The target is a TNase-like domain-containing protein from Pusillimonas.

Target sequence: MFSGKRHKKQGKITGAPARLGAVIAAVAAAWFAYSQNGSADSTATPDTLVCTISSVHDGDSLRANCPGQKNSVKVRLHQIDAPELDQKHGIASRDMLRNLCRRGEPVELTVTGTDQYDRMLADARCAGKDVATTMVSEGAAWVYAQYVRDKTLLSVQQRAQTARIGLWNDSAPTAPWEHRREQRHQ

Starting minibinder sequence: SKDKELQKEAEELKMKIHNKHQKTFEDVMAAYGKISDKEMLESLAKFLKDVMKDTKKLVKEFKGKSKKAYRRLKAKYDMIEHVYKYVMAN

The two are predicted to dock like this:
């Protein structure tokens, strides 16, 4: 009779941080961003936003509900390139990002621009973790050398390759840009 | 230009709001782990609400004076409100 009288109906979020921790992180991020001399001109300067995850489409893009926007915003995590959904490892990559950036949870976005398709180009933090670093360290995405600003991502990728983590467990994984090139020649 | 002066004024006034509330923010964060989760959420919500009040007044002040200053202030207000709603949903 030692199990106690716990009336705990807490849903177990396997591998997820405590919910209060996520709230505190979101408030701290917003307060830091409040102090920034940022621009309402979303195209010109890096800005830090706190948004809410709406959906994850693949391993390098997501949609978020952001302050002041009627509709969800499509976000491209432009320091990484994930396998396409129709590519080997593409579903696993998407699922990794979905587990990291869970629907309804906060995401801290550091906006670096927009592309020609009106996507927000950004770096993201979800659940207190840097998304690019996490995805690359788990072998779920490639570093996109064309756009990489954090050169430590290259070392993270090399370590994942050496340890044969995730997509690197394949002896000859096809890069997403090579996959896209092959699709255009069909 | 006159608009650049208004933008500078808006930024200065926003930073006065930030400075006014910085001690409260630090006190609330320092209470984490020392008060109940419910009390912590209530303290975070009150902090955000008080910041929203002050920021909303500033947004109203610059509406019609400078489109850029208004947009910058509105963006800060909207972000704080977004997080406030997230806090209140927990």
């Amino acid at each position: 009779m030692f199990s106690g009288k716990r009336h705990k109906k807490q849903g177990k979020i396997t591998g997820a941080p405590a919910r209060l921790g996520a709230v505190i992180a979101a408030v701290a991020a917003a307060w830091f961003a409040y102090s920034q001399n940022g621009s309402a001109d979303s195209t010109a300067t890096p800005d830090t936003l706190v948004c809410t995850i709406s959906s994850v489409h693949d391993g390098d893009s997501l949609r978020a509900n952001c302050p002041g926007q009627k509709n969800s915003v499509k976000v491209r995590l432009h320091q990484i390139d994930a396998p396409e959904l129709d590519q080997k490892h593409g579903i696993a990559s998407r699922d990794m990002l979905r587990n990291l950036c869970r629907r309804g949870e906060p995401v801290e976005l550091t906006v670096t621009g927009t592309d020609q398709y009106d996507r927000m180009l950004a770096d993201a933090r979800c659940a207190g973790k840097d998304v690019a670093t996490t995805m690359v360290s788990e072998g779920a995405a490639w570093v996109y050398a064309q756009y990489v600003r954090d050169k430590t991502l290259l070392s993270v990728q090399q370590r994942a390759q050496t340890a044969r983590i995730g997509l690197w467990n394949d002896s000859a994984p096809t890069a997403p840009w090579e996959h896209r090139r092959e699709q255009r020649h069909q | 230009s006159k608009d650049k002066e208004l933008q500078k004024e808006a930024e200065e006034l926003k930073m006065k709001i930030h400075n006014k509330h910085q001690k409260t923010f630090e006190d609330v964060m320092a209470a984490y782990g020392k008060i109940s989760d419910k009390e912590m959420l209530e303290s975070l919500a009150k902090f955000l609400k008080d910041v929203m009040k002050d920021t909303k007044k500033l947004v109203k002040e610059f509406k019609g004076k400078s489109k850029k200053a208004y947009r910058r202030l509105k963006a800060k207000y909207d972000m704080i409100e977004h997080v406030y709603k997230y806090v209140m949903a927990n």

All structures and binding effects described here come from computation, not from measurement.

Problem: The starting binder is the first reference, the design a variant has to beat. What does L41->M/M79->R, in its second and third helices, do to predicted binding?

Solution: The pair is predicted to be tolerated, without gain, so the reference stands. Binder M41 meets target L20 and V23 just as leucine does. R79 gives up methionine's contacts with target A30, A33 and Y34, but keeps P67 and adds L49. Arginine's long aliphatic stem may make up on one surface for what it loses on another.

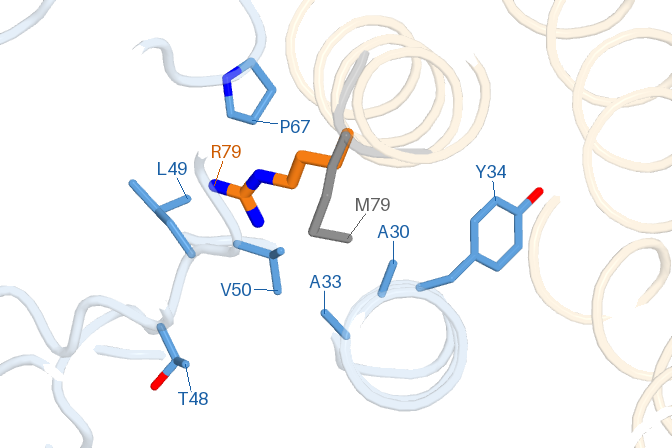
Binder swap M79->R near target A30, Y34, L49 and P67, with the old side chain gray, the new one orange and target residues blue. Dashes in these pictures mark polar contacts in a single prediction; the text counts only contacts that most of the models share.

Problem: How does the binder fare with T55->A, in its second helix?

Solution: It comes out ahead in the prediction and becomes the reference. Alanine loses threonine's hydrogen bond to target Y34 but still rests against that residue. Elsewhere, binder E11 and R72 gain hydrogen bonds to the target backbone at G38 and Q36, respectively, while binder K76 loses its bond to Q36. The smaller side chain may let the binder settle differently around the tyrosine.

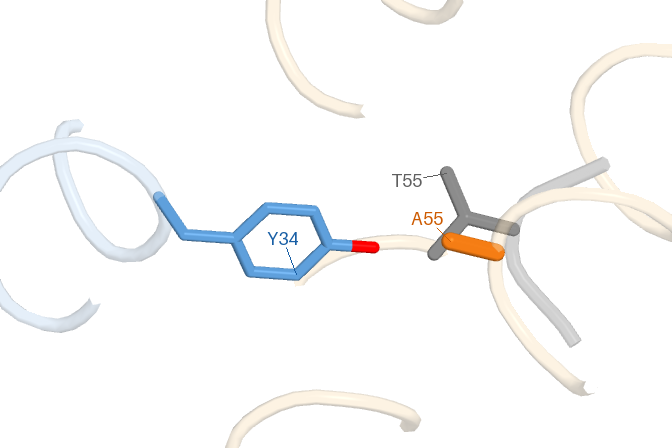
Binder swap T55->A beside target Y34.

Problem: What follows from Y32->Q/M79->S, in a binder loop and the third helix?

Solution: This variant underperforms in silico and is dropped. Binder Y32 covers target L20 and I24, whereas glutamine reaches only I24. Binder M79 lies against target A30, A33, Y34, L49 and V50, a patch that serine scarcely reaches. Lost nonpolar contact is a plausible cause, though either swap could be responsible.

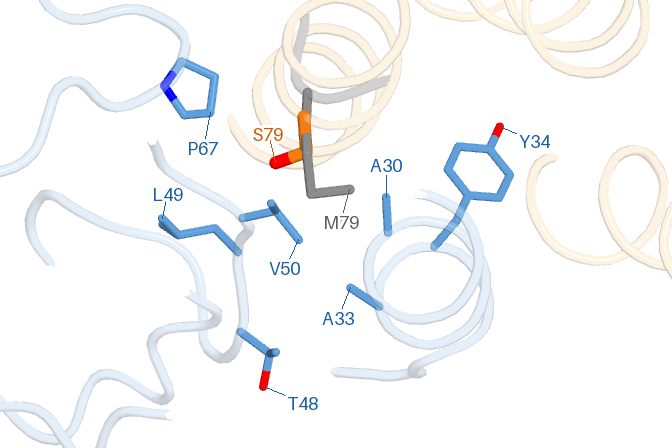
Binder swap M79->S with target A30, A33, Y34, L49 and V50.

Problem: What is the effect of M40->A/R72->K, in the binder's second and third helices?

Solution: The pair is predicted to impair binding and is not kept. At binder position 40, alanine retains target L20 but loses I24. Binder R72 makes a salt bridge with target D47 and a hydrogen bond to the Q36 backbone, and lysine makes neither. Its single amino group preserves the charge but lacks arginine's reach and multiple donors. Both losses may contribute.

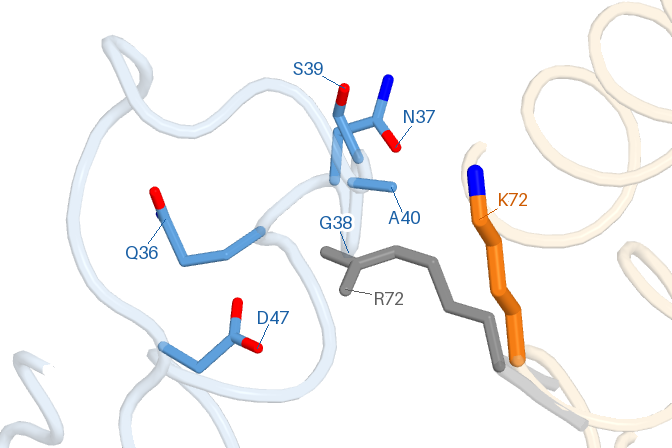
Binder swap R72->K with target Q36, G38 and D47.

Problem: Does D37->E, in the binder's second helix, change the prediction?

Solution: The swap is predicted to be harmless but no help, leaving the reference in place. Either acid touches target L20, and a leucine offers no polar partner for the longer side chain's carboxylate.

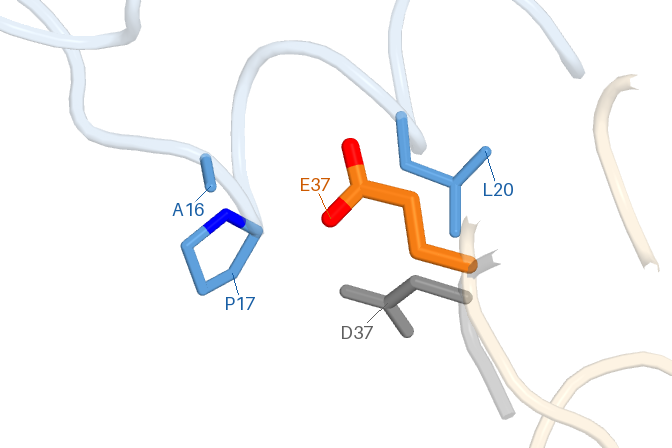
Binder swap D37->E near target P17 and L20.

Problem: How does S43->A/Y86->L, in the binder's second and third helices, compare with the reference?

Solution: It outperforms the reference in silico, and both swaps carry forward. Binder position 43 has no consistent target contact before or after. L86 keeps target P106 but loses tyrosine's contacts with V23 and A26 and its hydrogen bond to E105. The contacts therefore do not explain the gain. Alanine and leucine both favor helices and may steady the binder, but neither swap can be credited alone.

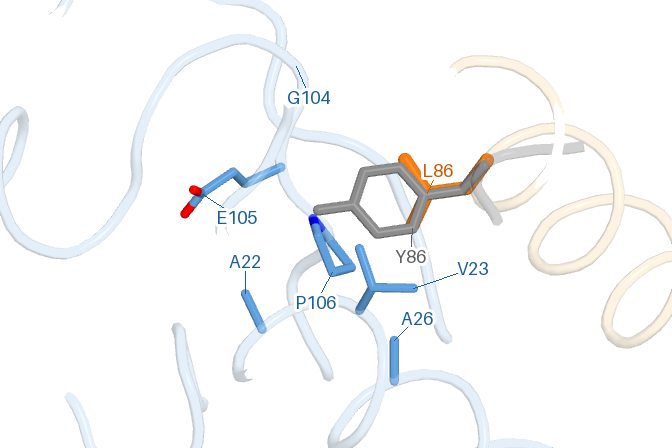
Binder swap Y86->L with target V23, A26, E105 and P106.

Problem: What happens with E11->S/H82->M, in the binder's first and third helices?

Solution: The combination is predicted to be severely damaging and is discarded. Binder E11 only skims the target loop around N37, as does serine. Binder H82 sits against target C51, C66 and P67 and hydrogen-bonds to T52 and the N65 backbone. Methionine touches target V50, C51 and P67 but forms neither bond. That loss is the likelier cause, although this pair does not isolate it.

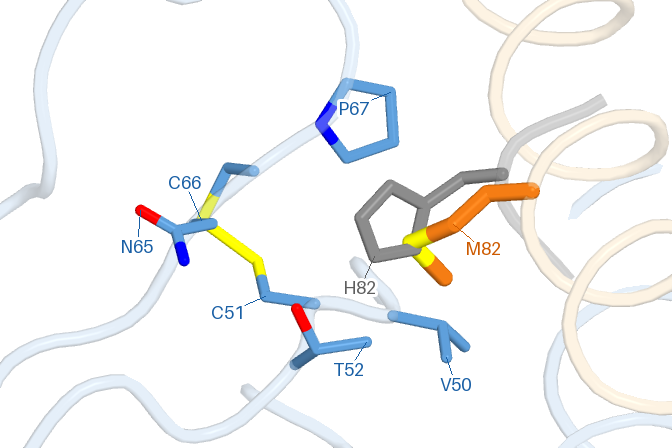
Binder swap H82->M among target C51, T52, N65 and P67.

Problem: Where does H18->F/D78->L, in the first and third helices, leave the binder?

Solution: It comes out level in the prediction, and neither swap is adopted. Binder F18 keeps histidine's contacts with target W31, Y34 and S35 without its hydrogen bond to W31, suggesting that a ring filling this space may be enough. Binder position 78 only grazes target P67 and G68, whether charged or nonpolar.

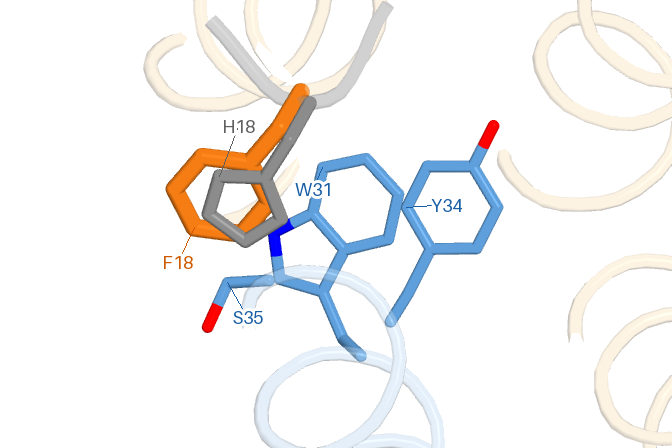
Binder swap H18->F with target W31, Y34 and S35.

Problem: What does I80->V do in the binder's third helix?

Solution: It is predicted to be tolerated, and the reference is unchanged. One carbon smaller, valine loses target A30 but stays against Y34. The A30 contact from this position seems to add little.

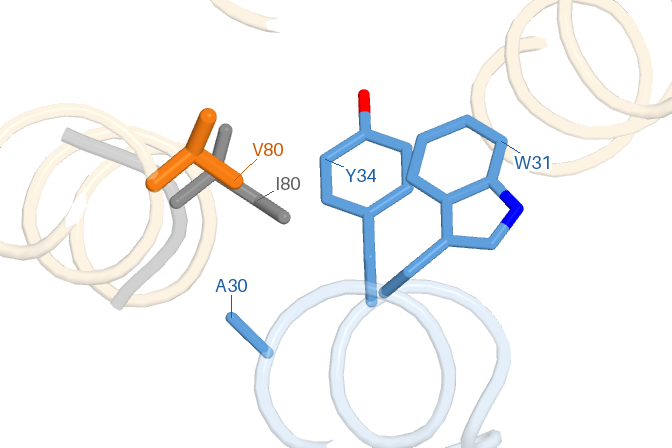
Binder swap I80->V near target A30 and Y34.

Problem: How does the prediction respond to I17->L, in the binder's first helix?

Solution: Predicted binding is about the same, so isoleucine stays. Both isomers lean on target Y34, and this contact appears indifferent to where the side chain branches.

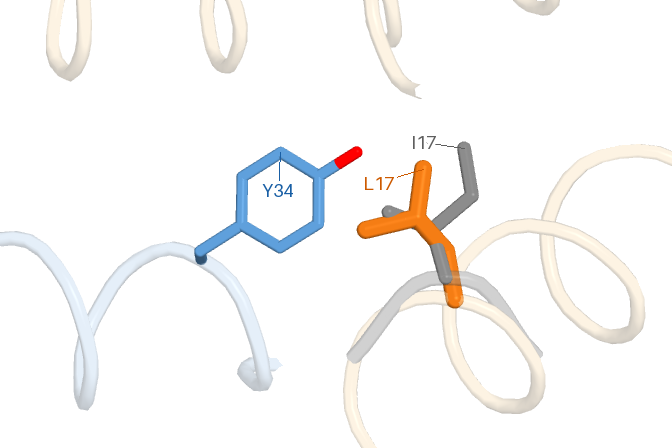
Binder swap I17->L beside target Y34.

Problem: What comes of I17->V/F47->Y, in the binder's first and second helices?

Solution: The pair is predicted to be harmless, without displacing the reference. Binder V17 still reaches target Y34, and binder Y47 lies against target W31 as phenylalanine does. Preserving an aliphatic group at one site and an aromatic ring at the other probably accounts for the tie.

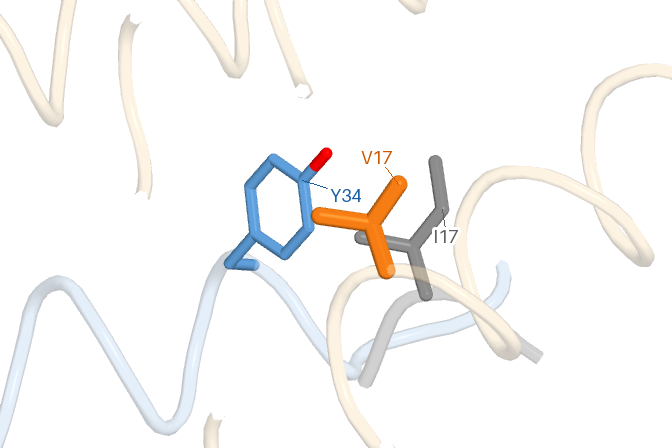
Binder swap I17->V beside target Y34.

Problem: What is the outcome of H82->I alone, in the binder's third helix?

Solution: The variant comes out far behind in the prediction, and histidine is retained. Isoleucine keeps only target P67, losing C51 and C66 along with the hydrogen bonds to T52 and the N65 backbone. With no second swap, the drop traces to position 82. A branched hydrocarbon apparently cannot replace a flat ring whose nitrogens bond to these target strands.

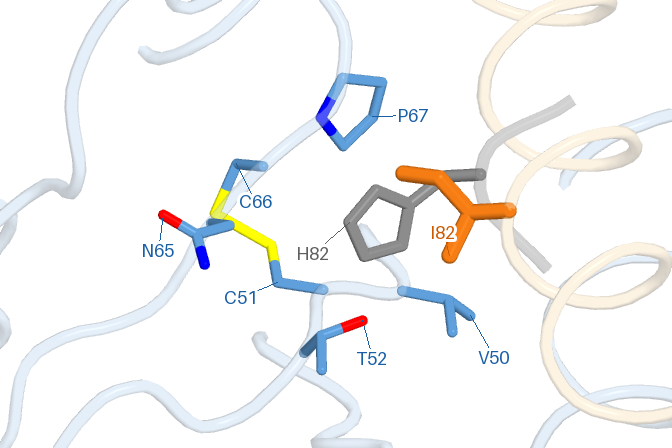
Binder swap H82->I with target C51, T52, N65, C66 and P67.

Problem: How does F47->M/H82->K, in the binder's second and third helices, perform?

Solution: It is predicted to be very harmful and is set aside. Binder M47 loses the contact with target W31 and merely brushes V27, while binder K82 finds no lasting partner on the target. The swap at 47 may share the blame, but a flexible hydrogen-bond donor at 82 does not seem to substitute for histidine's geometry.

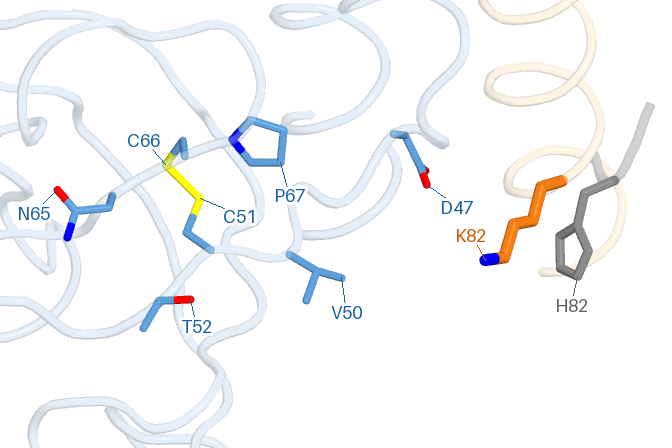
Binder swap H82->K near target C51, T52, N65 and P67.

Problem: What difference does Y32->T make in the loop after the binder's first helix?

Solution: The swap is predicted to be neutral, and the reference holds. Threonine loses target L20 and only just reaches I24, so the tyrosine's contacts look dispensable. This points toward M79->S as the cause of the earlier Y32->Q/M79->S result, though glutamine and threonine need not behave alike.

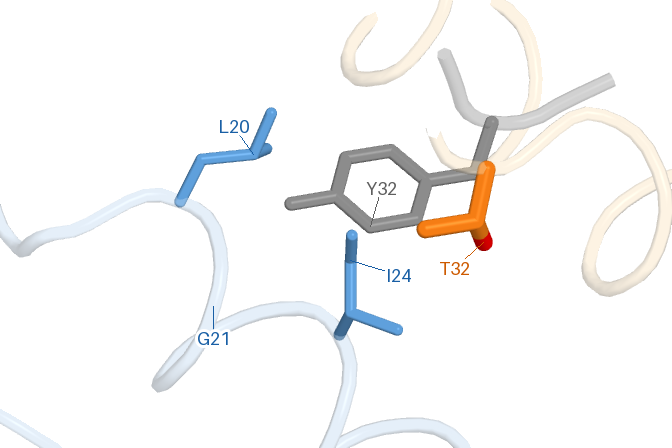
Binder swap Y32->T with target L20 and I24.

Problem: What results from V51->M/N90->Q, in the binder's second helix and at its C-terminus?

Solution: The pair is predicted to improve binding, making this variant the reference. Binder V51 touches only target W31, while the longer methionine spans W31 and Y34. Binder Q90 keeps asparagine's hydrogen bond to the target A18 backbone and adds a contact with V23. Binder F25 also gains target F32, and binder F47 gains target V27, although binder Q22 trades its hydrogen bond to target W31 for a simple contact. Fuller coverage of the target's nonpolar helix may explain the gain, which belongs to the two swaps together.

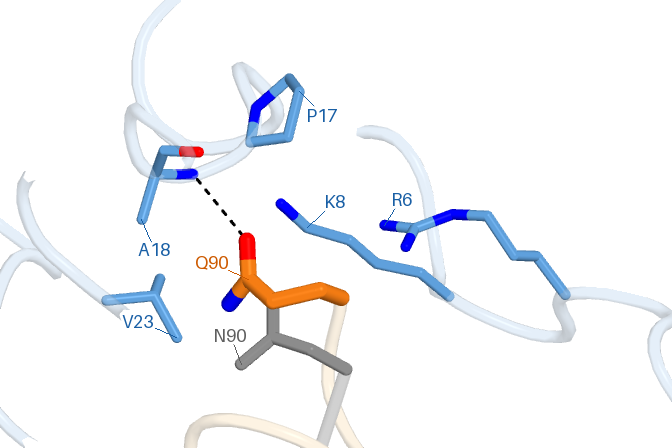
Binder swap N90->Q with target P17, A18 and V23.

Problem: How does I17->Y/K38->Q, in the binder's first and second helices, turn out?

Solution: It matches the reference in silico and is not carried forward. Binder I17 has only a glancing contact with target Y34 in this reference, and tyrosine has no dependable one. Binder position 38 does not engage the target with either residue, so there is probably little to lose at these sites.

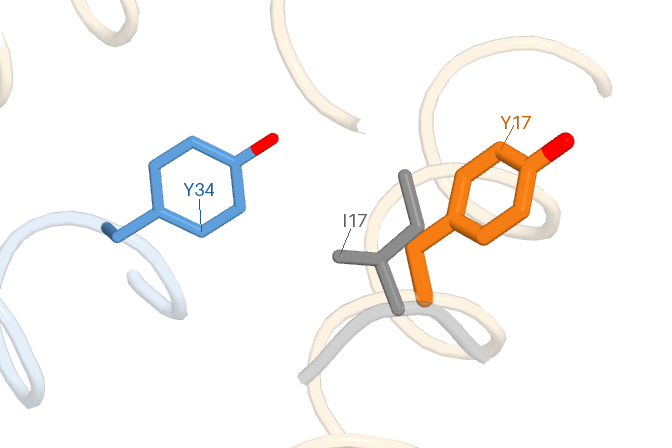
Binder swap I17->Y near target Y34.

Problem: What does the prediction make of A55->F/M79->S, in the binder's second and third helices?

Solution: The variant comes out behind and is dropped. Binder F55 still touches target Y34, with much more bulk. Binder S79 loses methionine's contacts with target A30, A33 and V50 and only skirts L49 and P67. Both variants containing S79 underperform, whereas the one with R79 is tolerated, which suggests that length matters here. Serine is never tested alone, however, and phenylalanine may also carry a cost.

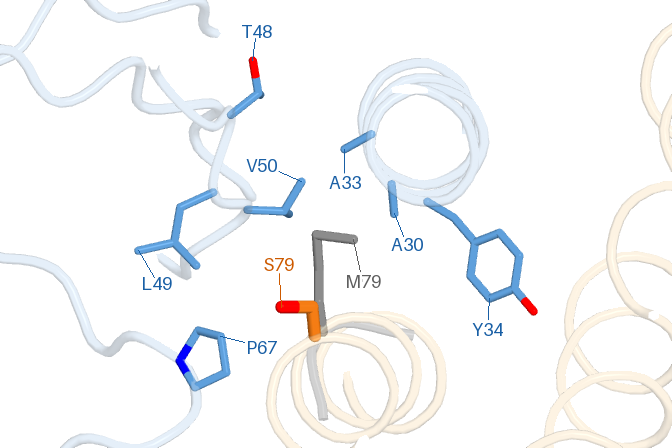
Binder swap M79->S with target A30, A33, L49, V50 and P67.

Problem: What is predicted for H18->K/H82->M, in the binder's first and third helices?

Solution: The pair underperforms in silico by a wide margin, so the reference remains. Binder K18 still touches target W31 and S35 but loses Y34 and the hydrogen bonds to W31. Binder M82 lies against target V50, C51, T52 and P67, yet lacks histidine's hydrogen bond to T52. K18 may contribute, but the result fits the other swaps at 82, where nonpolar contact does not seem to compensate for lost hydrogen bonding.

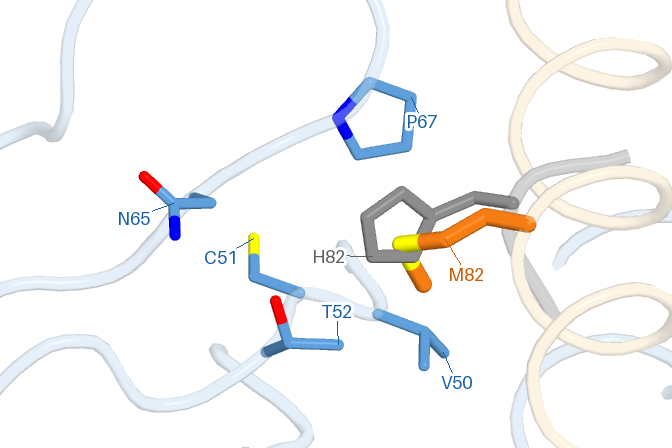
Binder swap H82->M with target V50, C51, T52 and P67.

The best design overall carries S43->A/V51->M/T55->A/Y86->L/N90->Q. It comes out far ahead of the starting binder in the prediction, and its interface is modelled with confidence.

Final sequence: SKDKELQKEAEELKMKIHNKHQKTFEDVMAAYGKISDKEMLEALAKFLKDMMKDAKKLVKEFKGKSKKAYRRLKAKYDMIEHVYKLVMAQ

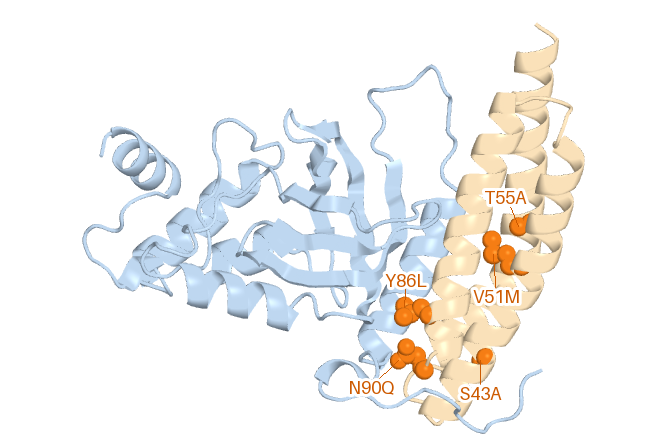
The final complex, with the target pale blue, the binder pale orange and side chains that differ from the start as orange spheres.

Against this target, the predictions favor a binder that wraps the helix from L20 to S35 in mostly nonpolar side chains and places a histidine against the nearby strands. That histidine, binder H82, hydrogen-bonded to target T52, is the clearest preference. Around target W31 and Y34, the favored arrangement has rings at binder positions 18, 25 and 47, methionine at 51 and a small alanine at 55. A long side chain at binder 79 also appears useful. Other binder preferences are supported only as pairs: A43 with L86, M51 with Q90, and retaining M40 with R72.

The predictions leave room for the conservative swaps tried at binder positions 17, 37, 41 and 80, and for threonine at 32. They argue most strongly against replacing H82 with isoleucine, methionine or lysine. Less conclusively, they disfavor serine at 79 and shortening M40 while exchanging R72 for lysine.